Engineer: The target is a putative phage-related protein with this sequence: MSEPIKLQAGDSITWSREAPGYPAEDGWSLHYALRGPAPIDLSTTGDGTVYKVSVSAADSAKWSAGDYVFSCFVVKGEDRQTLGTGRLTILPDLAATNPVDARSHAKRMLDAIEATLEKRATRDQQSYEIEGRRLDRIPIPELLKLRDRYRREHQRELEQAGLRPRRQSFIRVSLS

The starting design is a 63-residue minibinder: SEEIYRQEMFVIGMYEGIQAARASYEAAKGKGSPVTEEFLDEMWDVAEDLLQKLIELEEAADQ

Structure prediction before any mutation:
């Protein structure tokens, strides 16, 4: 059994991993360290050399979507052995509201687009031939148009909440 | 629309994933870790593909 290559945030998630030579009855435990948009650490339940990951829908709904790298390892006391590494993708839970990030959706989009623009400037200075991966890059004017769209949306959010705080609340705080 | 919002979530996830993968790369530098410069470059290529799809969806919605 092997790790899935895609996980759906918001689903109940299970899989099994074999760890030959590392029976749970001998005091071994198996763990996953997922590293990506946010760190995720998974524990398992062992039966012999088979270890099961189980994650509830409620817990997986809190995961940040994106690409992750992972390390699978066993531990017994001070002994640790990496069994393998790999990559997986966590798909977003489109039905859920995720309050773990205080930034608004528009701000998160704006940040992503601005990071892409920054990378384009850096990559262009360091570029080598990239065969077969991408035929066209998005023209910079199109990225700027996209950035401007989300910049305006974020501005509207600030005007509704920040530039126009409830006058009574702001007066209580800002009469200095 | 729901389709645009879903694509926006993919863009956000990829950007934030690149930031975290960069941090993991720096922390694991020189260990033969699962994160490499090539992996980071692949993530950026995927991020640009996701942005291209978003542009297409927004243009279709603007029609």
């Amino acid at each position: 059994m092997s790790e899935p290559i895609k996980l759906q945030a918001g689903d109940s998630i299970t899989w099994s991993r074999e760890a030959p030579g590392y029976p749970a009855e001998d005091g071994w435990s198996l763990h996953y360290a997922l590293r990506g948009p946010a760190p995720i650490d998974l524990s398992t339940t062992g039966d012999g050399t088979v270890y099961k990951v189980s994650v509830s829908a409620a817990d997986s709904a809190k995961w940040s979507a994106g690409d992750y790298v992972f390390s699978c390892f066993v531990v017994k006391g001070e002994d640790r052995q990496t069994l393998g590494t790999g990559r997986l993708t966590i798909l977003p839970d489109l039905a859920a509201t995720n309050p773990v990030d205080a930034r608004s959706h528009a701000k998160r989009m704006l940040d992503a687009i601005e990071a892409t623009l920054e990378k384009r400037a850096t990559r262009d200075q360091q570029s080598y031939e990239i065969e077969g991966r991408r035929l066209d890059r998005i023209p910079i004017p199109e990225l700027l148009k996209l950035r401007d769209r989300y910049r305006r949306e974020h501005q509207r959010e600030l005007e509704q909440a920040g530039l126009r705080p409830r006058r009574q609340s702001f007066i209580r705080v800002s009469l200095s | 629309s729901e389709e645009i919002y879903r694509q926006e979530m993919f863009v956000i996830g990829m950007y934030e994933g690149i930031q975290a993968a960069r941090a993991s790369y720096e922390a694991a530098k020189g260990k033969g870790s699962p994160v490499t410069e090539e992996f980071l470059d692949e993530m950026w290529d995927v991020a640009e593909d996701l942005l291209q799809k978003l542009i297409e969806l927004e243009e279709a919605a603007d029609q």

How does it sit?

Analyst: Two helices meet the target. On the first, binder E8, M9, V11 and I12 gather around target H105 and M109. On the second, binder L51, L54 and I55 cover target T116, I138, L146 and Y150, flanked by acidic side chains that pair with target arginines. All structures and outcomes here are computed predictions, untested by experiment.

Engineer: Binder E48 forms a salt bridge with target R120, lies against R137 and I138, and hydrogen-bonds to the I138 backbone. Is the E48I mutant a stronger binder than the start?

Analyst: No, it is predicted to be far weaker, with no reliable placement on the target. Isoleucine can make neither the salt bridge nor the hydrogen bond, which probably explains the loss.

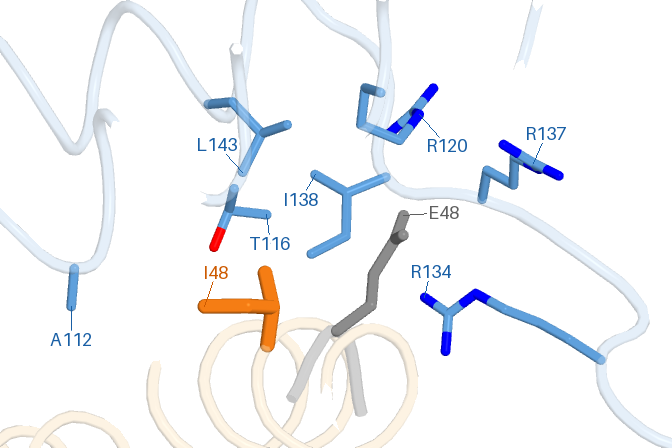
E48I overlaid on the starting pose near target R120, R137 and I138, with the old side chain gray, the new one orange and target residues blue. In every panel, a dashed line is a polar contact in that particular model; the discussion ignores those that don't recur across predictions.

Engineer: Binder L51, on the second helix, rests on target T116. Would L51M help or hurt?

Analyst: It is predicted to hurt badly, leaving the binding mode uncertain. Methionine is also hydrophobic, but its longer, more flexible chain may fit less snugly than branched leucine.

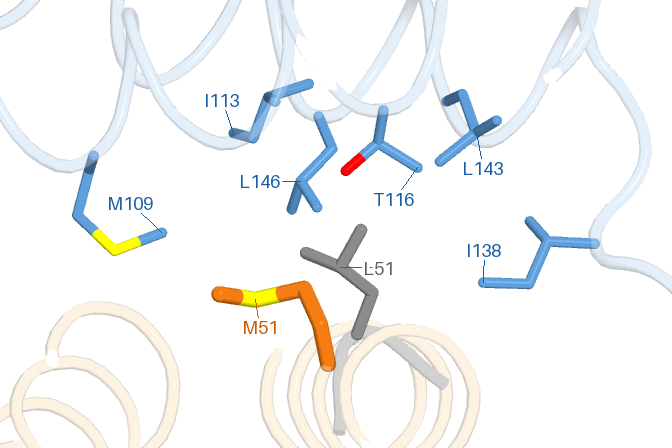
L51M overlaid on the starting pose near target I113, T116 and I138.

Engineer: Binder Q19, on the first helix, only grazes target A115. Is binding impaired by Q19S?

Analyst: Yes, severely in the prediction, and no dependable complex emerges. So faint a contact hardly explains that, though serine's lower helix preference might contribute.

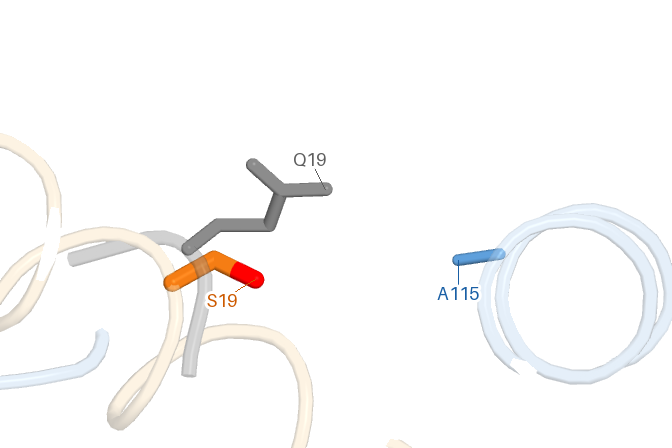
Q19S overlaid on the starting pose beside target A115.

Engineer: Binder E16 pairs with target R103 and R108 but sits near the like charge of D101. Is E16Y an upgrade or a downgrade?

Analyst: A large predicted downgrade, with the tyrosine's contacts unresolved. Losing the attraction to the arginines likely outweighs any relief from repulsion.

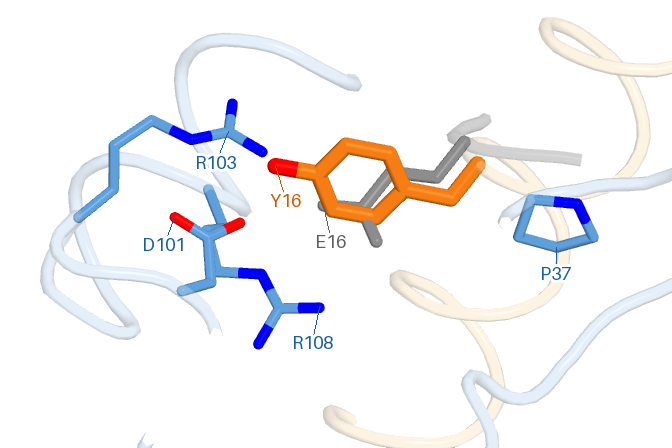
E16Y overlaid on the starting pose near target D101, R103 and R108.

Engineer: Binder M9 leans on target H105. Does M9R make a stronger binder?

Analyst: No, a much weaker one as modelled, and it cannot be placed with confidence. A charged tip may be a poor substitute for methionine's nonpolar contact with the histidine ring.

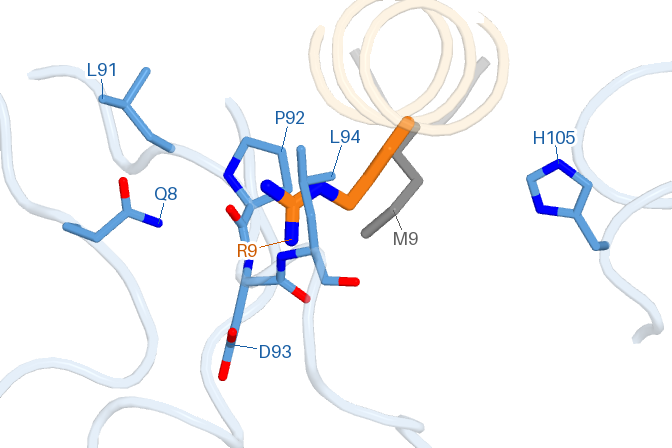
M9R overlaid on the starting pose near target D93, L94 and H105.

Engineer: Binder I12 nestles among target H105, R108 and M109. Would I12W help or hurt?

Analyst: Hurt, and greatly, according to the prediction. There is no trustworthy structure to inspect, but tryptophan is plausibly too bulky for this spot.

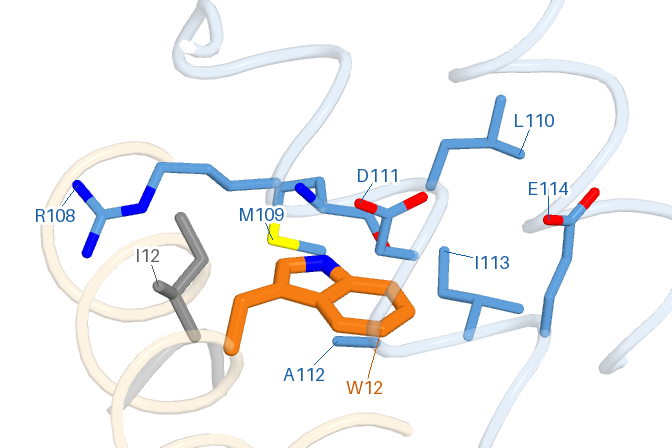
I12W overlaid on the starting pose near target R108, M109 and A112.

Engineer: Binder L54 sits against target L146 and Y150. Is binding impaired by L54V?

Analyst: No, predicted binding is preserved. The shorter valine only brushes target Y150, while binder L51 gains contact with target I113, perhaps compensating. With no clear gain, the start remains the working design.

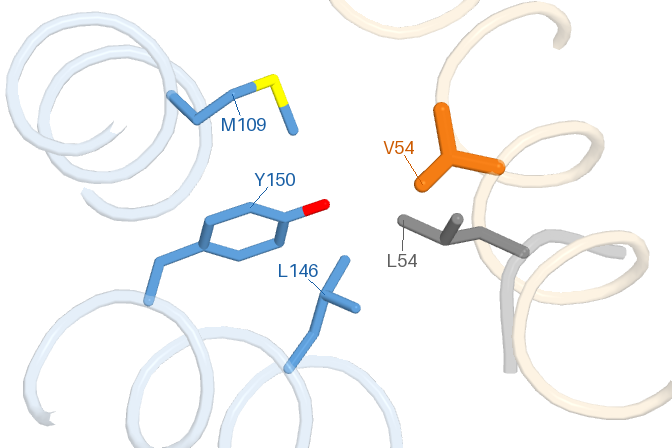
L54V with target M109, L146 and Y150.

Engineer: Binder D45, on the second helix, makes a salt bridge with target R133. Is D45Q an upgrade or a downgrade?

Analyst: A steep downgrade in the model, without a well-defined docking position. Glutamine is polar but neutral, so the negative charge appears to matter here.

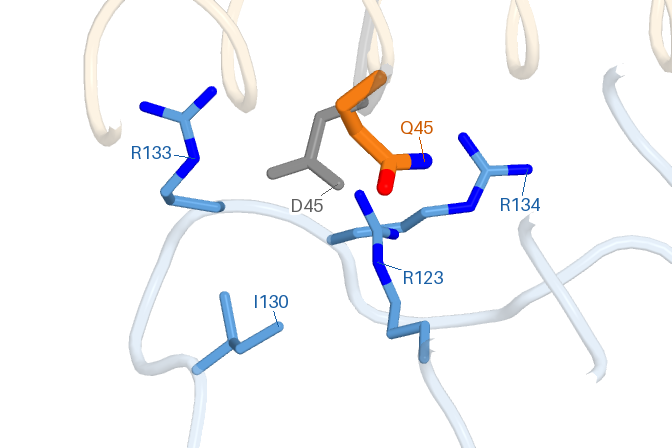
D45Q overlaid on the starting pose near target R123, R133 and R134.

Engineer: Back at binder E48, the partner of target R120 and the I138 backbone, does E48W bind more strongly?

Analyst: No, it is expected to bind far more weakly, and its placement is unreliable. Both isoleucine and tryptophan fare poorly, suggesting that hydrophobic bulk cannot replace the carboxylate.

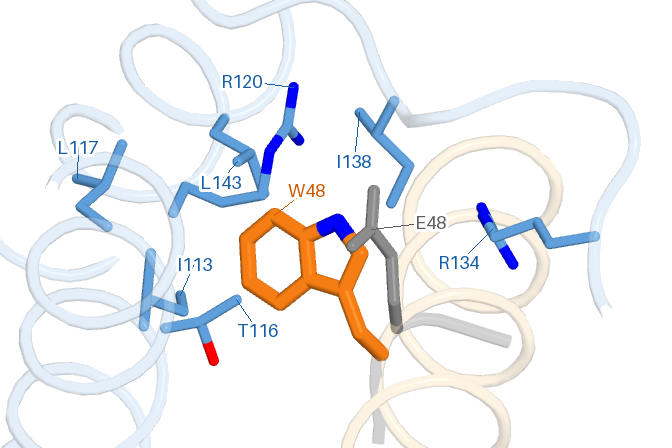
E48W overlaid on the starting pose near target T116, R120 and I138.

Engineer: Binder R6, early in the first helix, has only a glancing contact with target L94. Would R6S help or hurt?

Analyst: It is predicted to hurt a great deal, and yields no convincing complex. The contacts do not account for this; altered helix stability is one possibility.

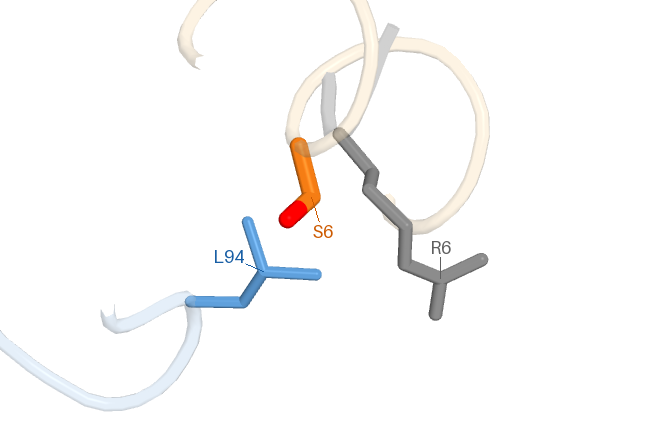
R6S overlaid on the starting pose beside target L94.

Engineer: Is binding impaired by I12E, which replaces the binder isoleucine lying against target H105, R108 and M109?

Analyst: Yes, predicted binding falls sharply, and the arrangement becomes uncertain. Even with target R108 nearby, partly burying a charge is probably costly. Taken with I12W, this points to a need for a medium-sized hydrophobic side chain.

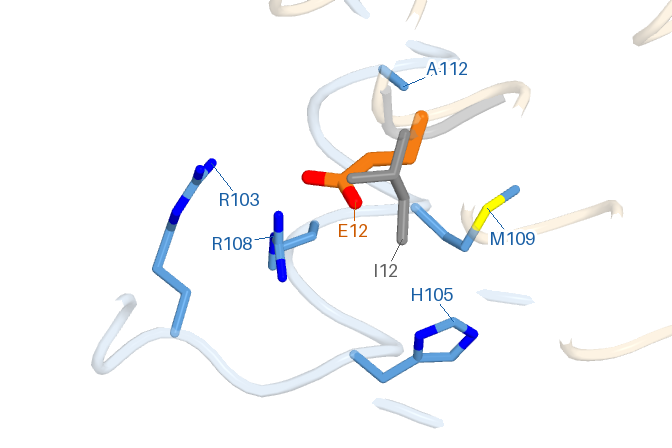
I12E overlaid on the starting pose near target H105, R108 and M109.

Engineer: Binder A47, on the second helix, has no persistent contact with the target. Is A47L an upgrade or a downgrade?

Analyst: A predicted upgrade, and this mutant becomes the working design. Leucine just reaches target A112 and T116, and binder D41 gains a salt bridge with target K119. Since the direct contact is light, the benefit may come partly from how the helix settles.

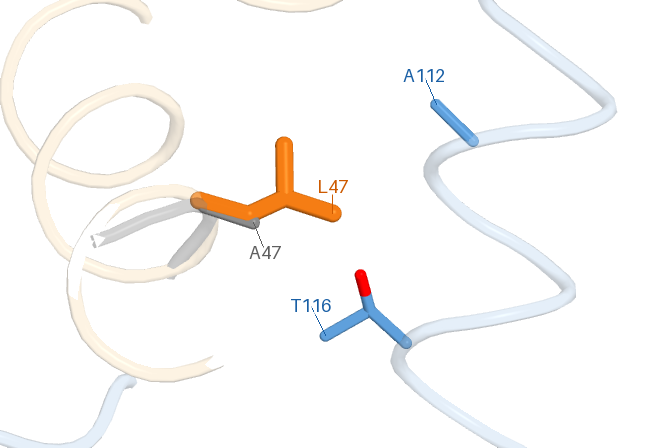
A47L near target A112 and T116, with the earlier binder overlaid on the new pose.

Engineer: Binder Y15, on the first helix, lies across target D111, A112 and A115. Is the Y15A mutant stronger than the working design?

Analyst: No, the two are predicted to be about equivalent, so Y15 stays. Alanine keeps only the contact with target A112, which suggests that the ring adds little overall.

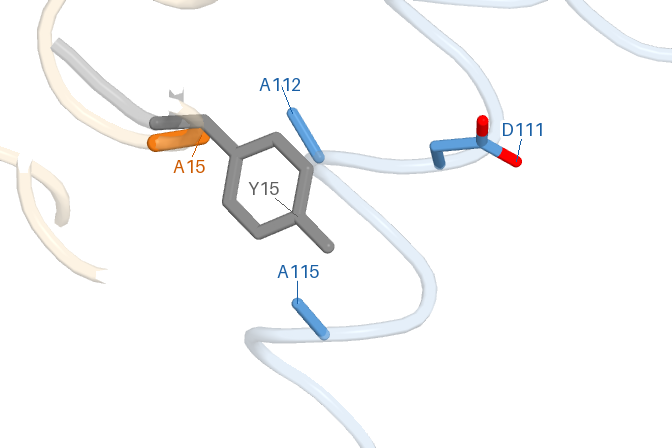
Y15A with target D111, A112 and A115.

Engineer: Binder D62, near the chain's end, pairs with target R149. Would D62P help or hurt?

Analyst: Neither, really, in the prediction, and it is not kept. Proline makes no lasting target contact. A helix end may tolerate it, and binder E58 also pairs with target R149, possibly making the lost bridge dispensable.

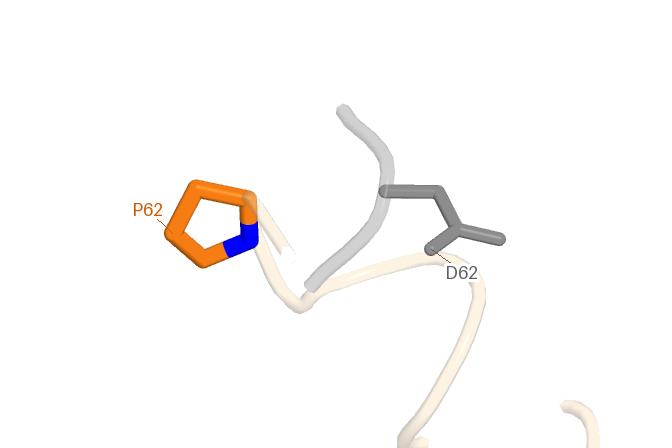
D62P with the earlier binder overlaid on the new pose and no target residue close enough to draw.

Engineer: Binder S24, on the first helix, does not consistently touch the target. Is binding impaired by S24E?

Analyst: Not at all; predicted binding is greatly enhanced. The glutamate forms a salt bridge with R35 on a target strand, likely adding an anchor apart from the target's helices. The working design now carries A47L and S24E.

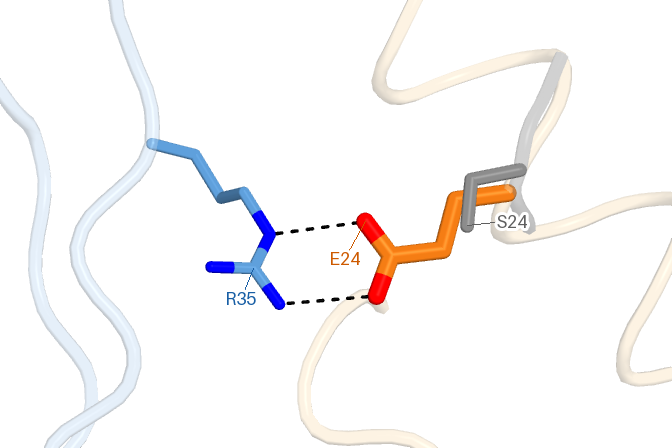
S24E with target R35.

Engineer: Binder V46, on the second helix, rests against target R87. Is V46A an upgrade or a downgrade?

Analyst: Neither; it is modelled as a sideways move, so V46 stays. Alanine still meets target R87. Binder F10 and M14 gain contacts with target T89 and Y68, respectively, and binder D41 gains a backbone hydrogen bond with target R123. These adjustments may offset the smaller side chain.

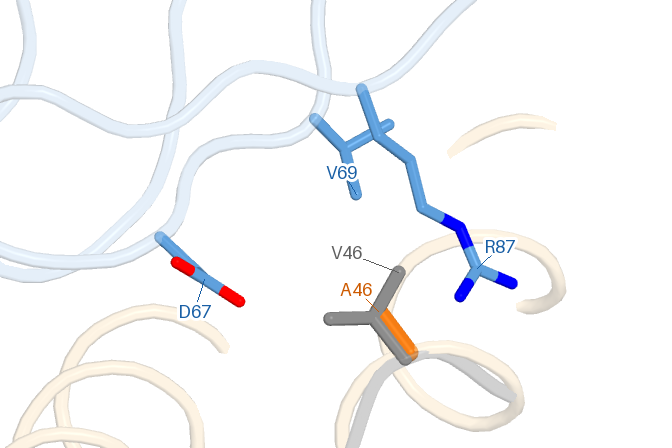
V46A with target D67, V69 and R87.

Engineer: Binder E24 holds that salt bridge with target R35. Does E24W give a stronger binder?

Analyst: No, a far weaker one by prediction, so E24 stays. Tryptophan lies against target R35 without pairing its charge, while binder E42 loses its packing with target V69, and binder E58 with target Y150. Both serine and tryptophan trail glutamate, so charge is the likely advantage.

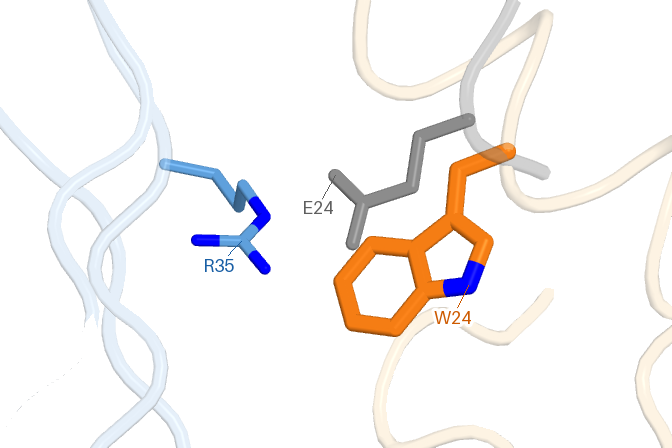
E24W with target R35.

Engineer: Binder F39, on the second helix, covers target strand residues R35, V69, F70 and S71. Would F39T help or hurt?

Analyst: Neither, as far as the prediction shows, and F39 is retained. Threonine contacts only target R35. The contacts leave unexplained why giving up so much packing costs so little.

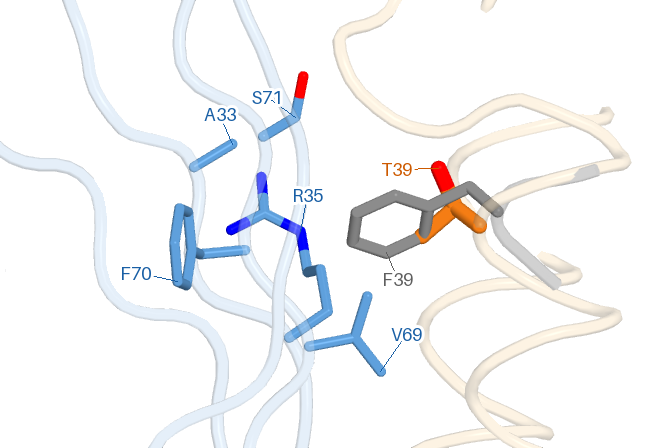
F39T with target R35, V69, F70 and S71.

Engineer: Which design comes out best overall?

Analyst: The one carrying A47L and S24E, which has a confidently modelled interface and is predicted to bind far better than the start. Its sequence is: SEEIYRQEMFVIGMYEGIQAARAEYEAAKGKGSPVTEEFLDEMWDVLEDLLQKLIELEEAADQ

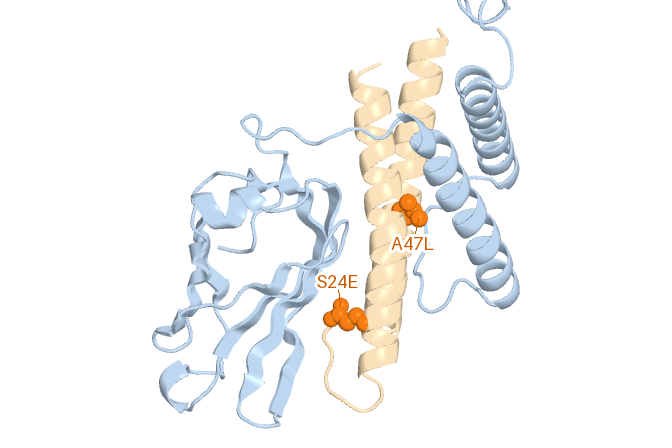
The final complex, with the target pale blue, the binder pale orange, and the A47L and S24E side chains as orange spheres.

Engineer: So what does this target want from a binder?

Analyst: The predictions favor acidic side chains facing its arginines: binder E24 at target R35, E48 at R120, E16 at R108, and D45 at R123, or R133 in the starting pose. They also favor medium-sized hydrophobic residues along the target's helices: binder M9 and I12 around target H105, L51 on T116, and L47 beside A112 and T116.

Binder positions 15, 39, 46 and 54 each tolerate a smaller residue, and 62 a proline, so a visible contact need not be essential. The predictions argue against neutral replacements for the anchoring acids, bulk or charge at binder position 12, arginine at 9 and methionine at 51. They also favor keeping binder R6 and Q19 over serine, however lightly those residues touch the target.